Q: The target is a MaoC-like domain-containing protein from Actinomycetes.

Target sequence: MPRAFEDFRIGDVFDLGARKVTHEEIVRFAREYDPQPRHLGGGDLIASGWHVTAMFMRLYADEVLRHADAEVSPGVDELRWLRPVRPGDVLTGRVTVLGAAASLTRPDCGVLQQRGEFLDQEDRPVMRVVLYGLMRRRGS

Starting minibinder: MKEVDLDEVLSKLNKEFAEAIKAQVQSGAAPAARFEDSKGNAYELRKEGGKLKLYLLEIGPESQ

Folding the sequences together gives this model.
Amino acid sequence: MPRAFEDFRIGDVFDLGARKVTHEEIVRFAREYDPQPRHLGGGDLIASGWHVTAMFMRLYADEVLRHADAEVSPGVDELRWLRPVRPGDVLTGRVTVLGAAASLTRPDCGVLQQRGEFLDQEDRPVMRVVLYGLMRRRGS
Amino acid sequence: MKEVDLDEVLSKLNKEFAEAIKAQVQSGAAPAARFEDSKGNAYELRKEGGKLKLYLLEIGPESQ
Repeated sequence: MPRAFEDFRIGDVFDLGARKVTHEEIVRFAREYDPQPRHLGGGDLIASGWHVTAMFMRLYADEVLRHADAEVSPGVDELRWLRPVRPGDVLTGRVTVLGAAASLTRPDCGVLQQRGEFLDQEDRPVMRVVLYGLMRRRGS
Repeated sequence: MKEVDLDEVLSKLNKEFAEAIKAQVQSGAAPAARFEDSKGNAYELRKEGGKLKLYLLEIGPESQ
């Protein structure tokens, strides 16, 4: 059964696994969504920050949301891109539950405050975000 | 543990979450609530003497 709101505890850590970043995907994302020279190969190629965020979201969706009774997120507080991401980098994702409360606007849900992180192959922070999850309560 | 300005800290969080933790502690549904800000500072919200008070528990790596 999927995790209900009550199954998330403050301090829980979810390892999202790792993924390798390729040159092709950096250019492909940039061409579609963020076509700046530094993301298209005009010199030292780095991924768009929005691409890094999307890569994180995919791991989060696959490893957390797929196994949870989740509703549409009410958003994020702050998203920070801390270090450039280049072809060949390996990004490891992690989510930590920071806070939890019953939702006032969706009484069938609770709101989780979470810290999302990407770390590179040298364990250096690449991206950090405070994100909110709406999770359905048990028996709702 | 240091008391800090409740309104200043909560104004920087998602509004729905901030209101939810305030209501949860104010109503007595929970004696306290913990959360972090975007800089990694950890806080605890408590009800003391009928009033909500916010305490900084731990300074995050990005706070100076």

A: All structures and binding effects here are computed predictions, not laboratory measurements.

Q: Binder loop residue Asn14 touches target Tyr132 and hydrogen-bonds to Asp77 and the Pro74 backbone. Is Asn14Ile predicted to be neutral for binding?

A: No, it's beneficial, and this becomes the best design so far. Ile14 keeps the backbone bond to target Asp77 and nestles against Pro74, Val76 and Tyr132. That greasy patch probably rewards a hydrophobic side chain more than the lost hydrogen bond.

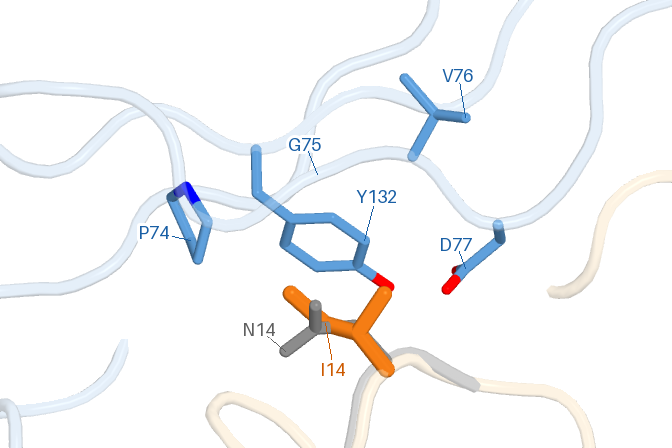
Asn14Ile with target Pro74, Val76, Asp77 and Tyr132; in close-ups, old side chains are gray, new ones orange and target residues blue. The close-ups each come from a single predicted structure, whose polar contacts are dashed; the description keeps to bonds found in a majority of the models.

Q: Ala23, in the binder's second helix, rests against target Leu104. Does Ala23Pro hurt predicted binding?

A: Yes, badly. No reliable complex emerges, perhaps because proline disrupts the helix.

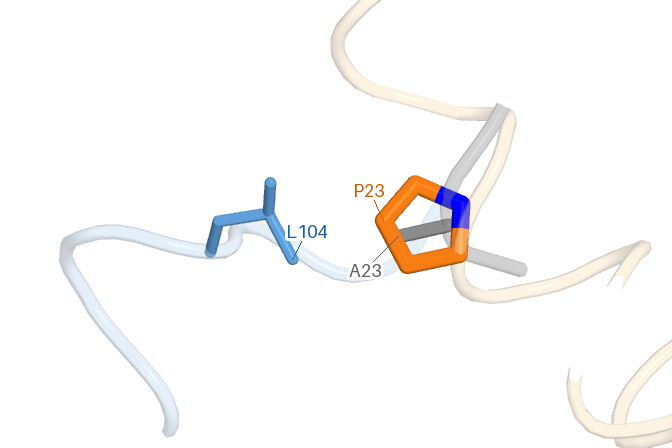
Ala23Pro, overlaid on the earlier design's pose, with target Leu104.

Q: Glu16, in that helix, touches target Pro74. Is predicted binding stronger or weaker with Glu16Tyr?

A: Neither; about equal, so Glu16 stays. The ring adds contact with target Val111 and Leu134 and hydrogen-bonds to Ser103 and Thr105, but binder Ile14 loses target Val76, possibly offsetting the gain.

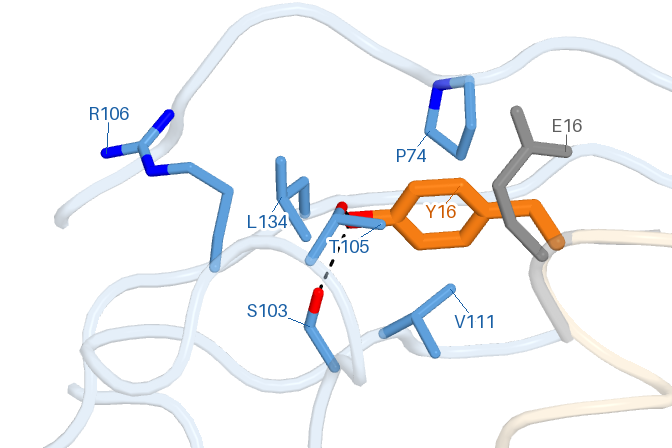
Glu16Tyr with target Pro74, Ser103, Thr105, Val111 and Leu134.

Q: Gly40, in the binder's second strand, has no lasting target contact. Does Gly40Glu leave the target bound more firmly in the model?

A: Yes, more firmly, and the swap is kept. Glu40 forms a salt bridge with target Arg115, which apparently outweighs repulsion from nearby Glu117.

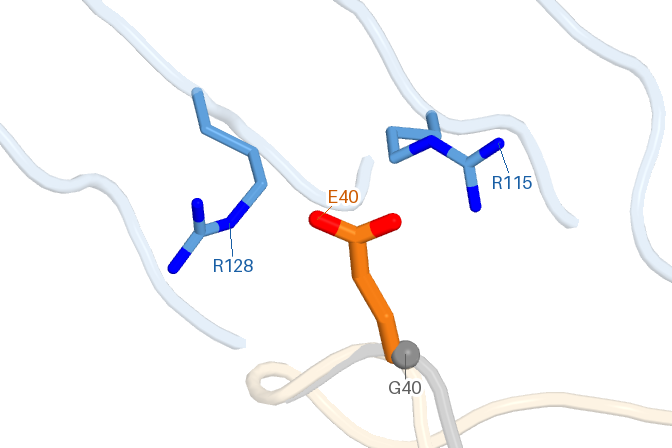
Gly40Glu with target Arg115 and Arg128.

Q: Ala33, in the first strand, also lacks steady contact. Would the binder be expected to bind better or worse after Ala33His?

A: Much worse. His33 hydrogen-bonds to the target's Ala100 backbone, but binder Phe17 loses contact with that alanine, Gln24 its bond to target Ala102, and Glu40 its salt bridge. The larger side chain may wedge the surfaces apart.

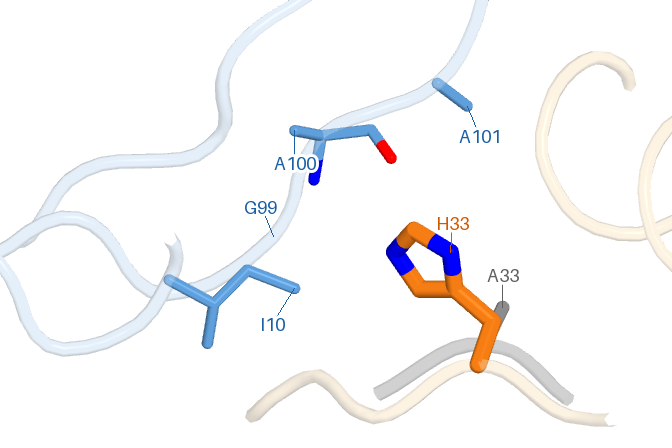
Ala33His with target Gly99, Ala100 and Ala101.

Q: Binder loop residue Ser38 hydrogen-bonds to target Glu78. Is Ser38Phe, together with Ala23Ser and Ala33His, neutral in the predictions?

A: No, it's very detrimental. Ser23 still touches target Leu104, and Phe38 covers Glu78, Arg80, Arg128 and Val130. The binder's Gln24 and Glu40 bonds vanish as with His33 alone, making histidine the suspect and leaving the other swaps hard to judge.

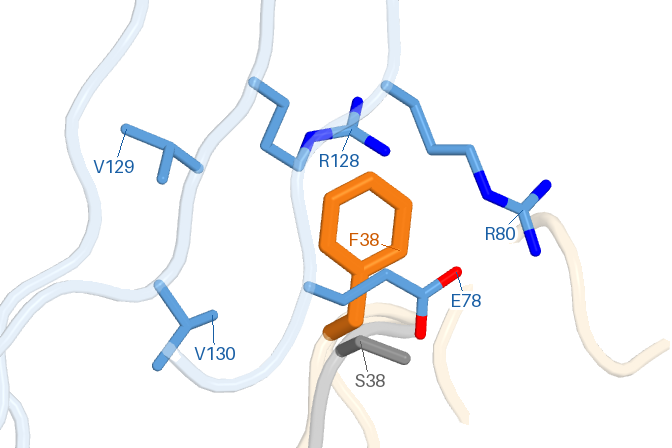
Ser38Phe with target Glu78, Arg80, Arg128 and Val130.

Q: Binder Lys12 grazes target Asp77, Leu13 leans on it, and Phe17 sits against Gly99, Ala100, Val111, Gln113 and Tyr132. Do Lys12Asn, Leu13Met and Phe17Tyr together hurt modelled binding?

A: Yes, severely. Their contacts persist, and Tyr17 adds a hydrogen bond to the target's Ala100 backbone, so contacts don't explain it. Burying a hydroxyl could be costly, but no swap is isolated.

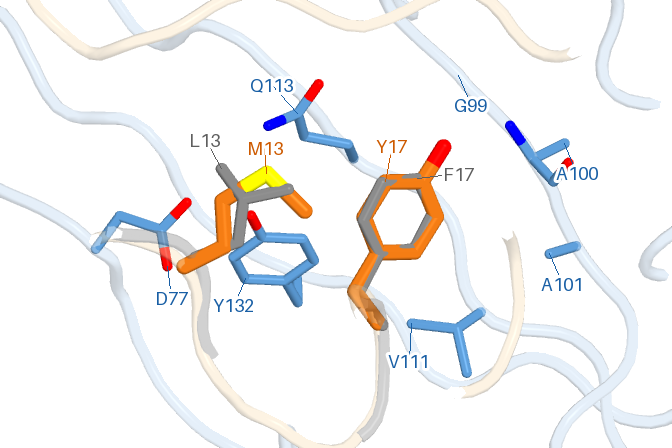
Phe17Tyr and Leu13Met with target Asp77, Ala100, Val111, Gln113 and Tyr132.

Q: Binder Glu40 pairs with target Arg115. Pick the word for Glu40Tyr's predicted binding: stronger or weaker?

A: Weaker, by far. Tyr40 lies against target Arg115 and Arg128 and hydrogen-bonds to Glu117, but that seemingly cannot replace the negative charge.

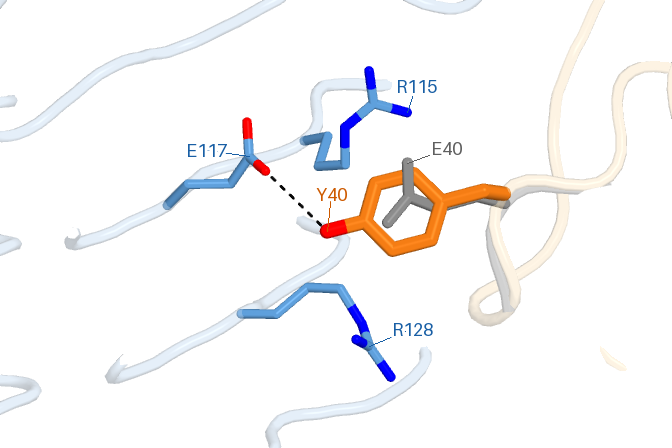
Glu40Tyr with target Arg115, Glu117 and Arg128.

Q: I'm curious about binder loop residue Leu13, beside target Asp77. Is Leu13Lys predicted to hold the target more firmly than the best design so far?

A: No, far less firmly. Lys13 gains a salt bridge with target Asp77, but binder Phe17 loses target Ala100. Leucine may help hold the neighboring binder residues in place.

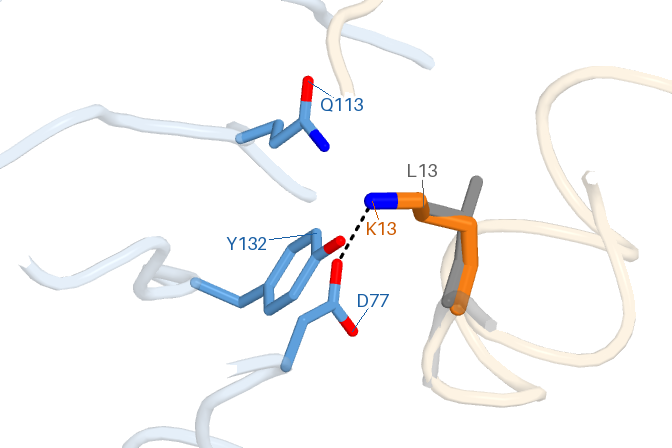
Leu13Lys with target Asp77, Gln113 and Tyr132.

Q: Binder Ile14 touches target Pro74 and Tyr132, Ala23 touches Leu104, and Glu40 pairs with Arg115. Would predicted binding be better or worse after Ile14Asn, Ala23Ser and Glu40Gly?

A: Far worse. Ser23 keeps its contact, but Asn14 loses target Pro74 and the salt bridge disappears. Undoing both earlier gains is the likely cause, with serine's share unknown.

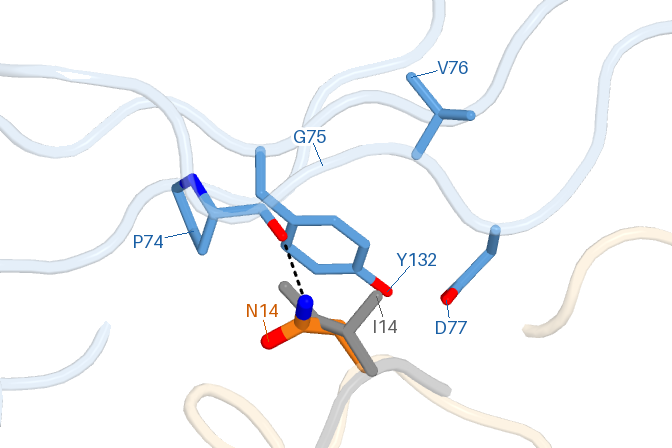
Ile14Asn with target Pro74, Val76, Asp77 and Tyr132.

Q: Binder Asp7 and Pro31 make no steady target contact. Is combining Asp7Glu and Pro31Asp with Glu40Gly, at the Arg115 partner, computed to be neutral?

A: No, it's strongly detrimental. None of the new residues holds onto the target. Losing the salt bridge probably matters, though the other swaps might unsettle the binder's fold.

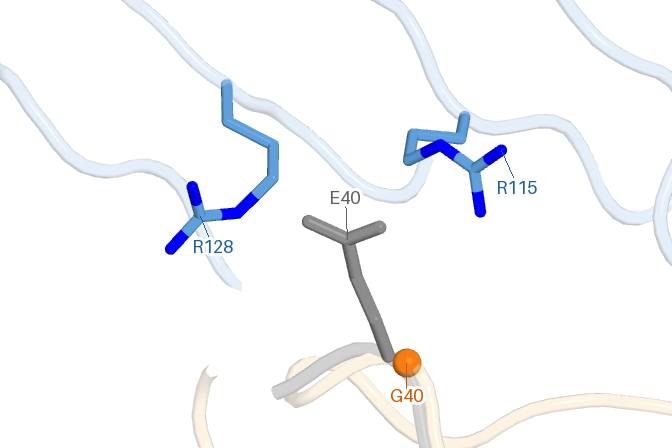
Glu40Gly with target Arg115 and Arg128.

Q: Glu19, in the second helix, only brushes target Leu104. Does Glu19Met hurt predicted binding?

A: Yes, it hurts, so Glu19 stays. Met19 makes fuller contact with target Leu104, and the contacts don't explain the decline.

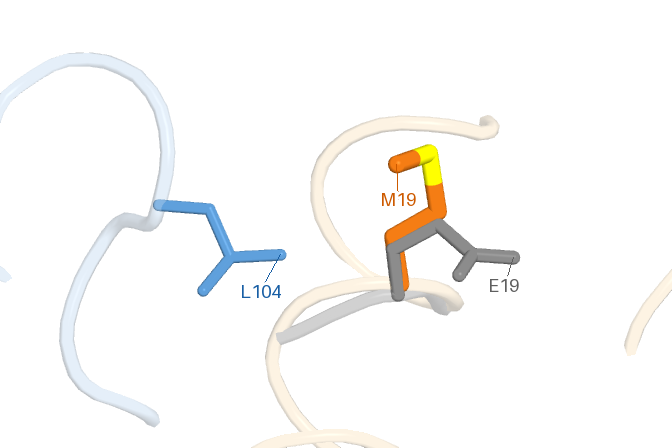
Glu19Met with target Leu104.

Q: Its neighbor Ala20 lightly touches target Ala101, Ala102 and Leu104. Is the Ala20Leu mutant's expected binding stronger or weaker?

A: Much weaker, with no dependable placement on the target. The helix probably lies too close here to fit leucine.

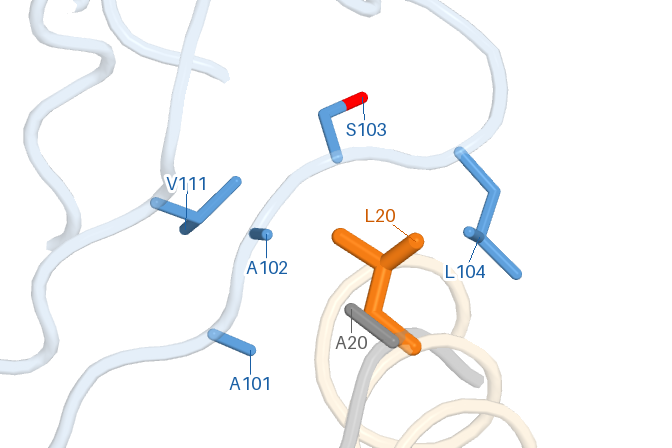
Ala20Leu with target Ala101, Ala102 and Leu104.

Q: Binder Gln24 touches target Ala101 and hydrogen-bonds to the Ala102 backbone, while Leu13 meets Asp77 and Glu40 meets Arg115. Do Leu13Phe, Gln24Leu and Glu40Trp together give a firmer predicted grip?

A: No, a far looser one, without a convincing binding mode. The new side chains cannot make the Gln24 bond or the salt bridge, but blame can't be assigned to one swap.

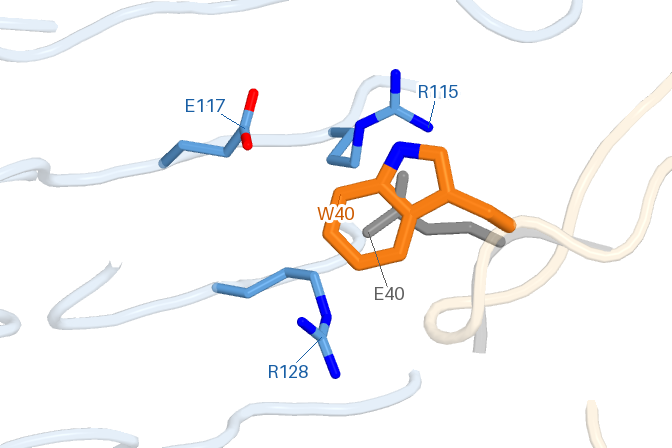
Glu40Trp with target Arg115, Glu117 and Arg128.

Q: Along the second helix, Glu16 meets target Pro74, and Ala20 and Gln24 face Ala101 and Ala102. Would modelled binding be better or worse after Glu16Asp, Ala20Leu and Gln24Arg?

A: Much worse, and the arrangement is again uncertain. Leu20 does this alone, so little can be inferred about the other swaps.

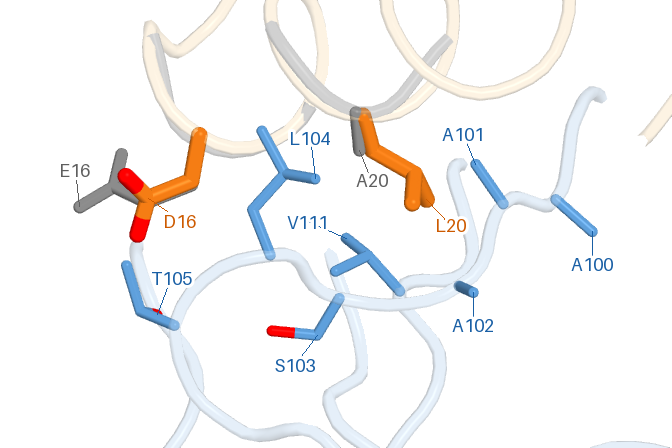
Ala20Leu and Glu16Asp, overlaid on the earlier design's pose, with target residues Ala100 through Thr105 and Val111.

Q: In the binder's loops, Ala32 has no steady contact, Ser38 bonds to target Glu78, and Lys39 sits near like-charged Arg80. Are Ala32Phe, Ser38Phe and Lys39Asn together predicted to be neutral?

A: No, they're beneficial, and all carry forward. Phe38 spreads over target Glu78, Arg80, Arg128 and Val130, and its backbone hydrogen-bonds to Arg128. Phe32 and Asn39 make no steady contact. The ring's coverage and relief from lysine's repulsion could both help, but the credit is the group's.

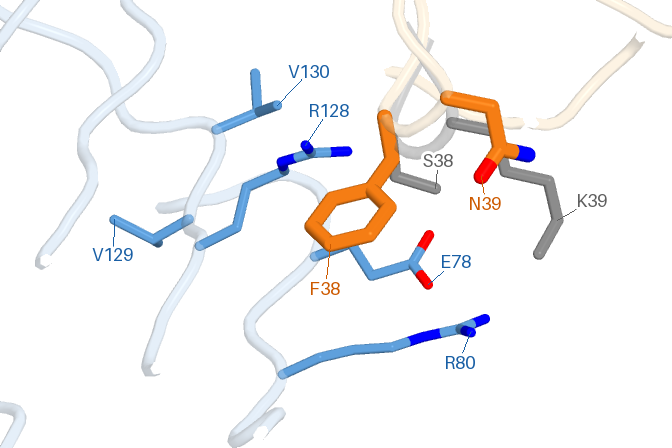
Ser38Phe and Lys39Asn with target Glu78, Arg80, Arg128 and Val130.

Q: Glu36, in the first strand, touches target Leu98, bonds through its backbone to Gln113, and pairs with Arg115. Does Glu36Val hurt predicted binding?

A: Yes, greatly, and the complex can't be modelled reliably. Short, uncharged valine cannot form that salt bridge, which is probably an anchor.

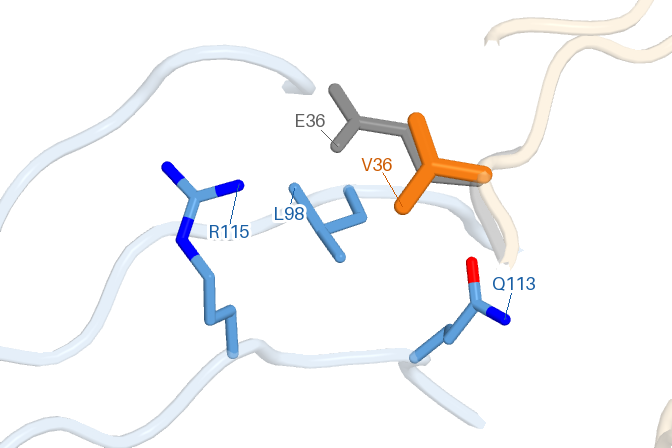
Glu36Val with target Leu98, Gln113 and Arg115.

Q: Which design is best overall?

A: The mutant carrying Asn14Ile, Ala32Phe, Ser38Phe, Lys39Asn and Gly40Glu. It is predicted to bind far better than the start, with a confidently modelled interface.

Final sequence: MKEVDLDEVLSKLIKEFAEAIKAQVQSGAAPFARFEDFNENAYELRKEGGKLKLYLLEIGPESQ

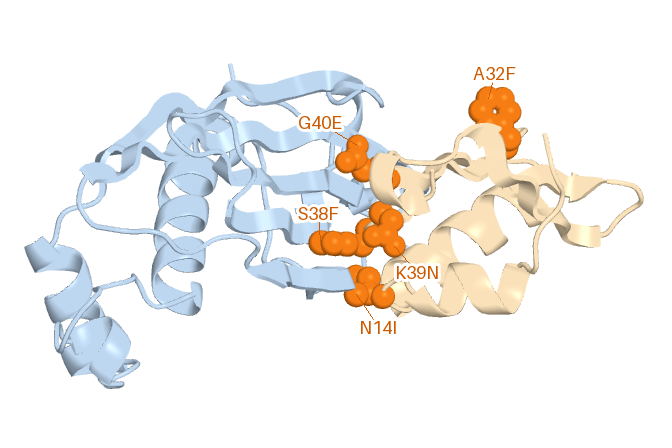
The final complex, with the target pale blue, the binder pale orange and side chains that differ from the start as orange spheres.

Q: What does this target want from a binder?

A: The predictions favor hydrophobic Ile14 against target Pro74, Val76 and Tyr132, with Leu13 beside it and Phe17 retained over Val111 and Tyr132. They favor negative charges at binder positions 36 and 40 for target Arg115, with Glu40 also reaching Arg128 in the final design. Binder Phe38 over the target's arginines and Val130, and Gln24 bonded to its Ala102 backbone, round out the interface, though neither is tested alone.

They favor small residues at binder positions 20 and 33, facing the target's alanine-rich stretch, and disfavor proline at 23, lysine at 13 and methionine at 19. Above all, they argue against adding contacts at the expense of the existing fit or the salt bridges.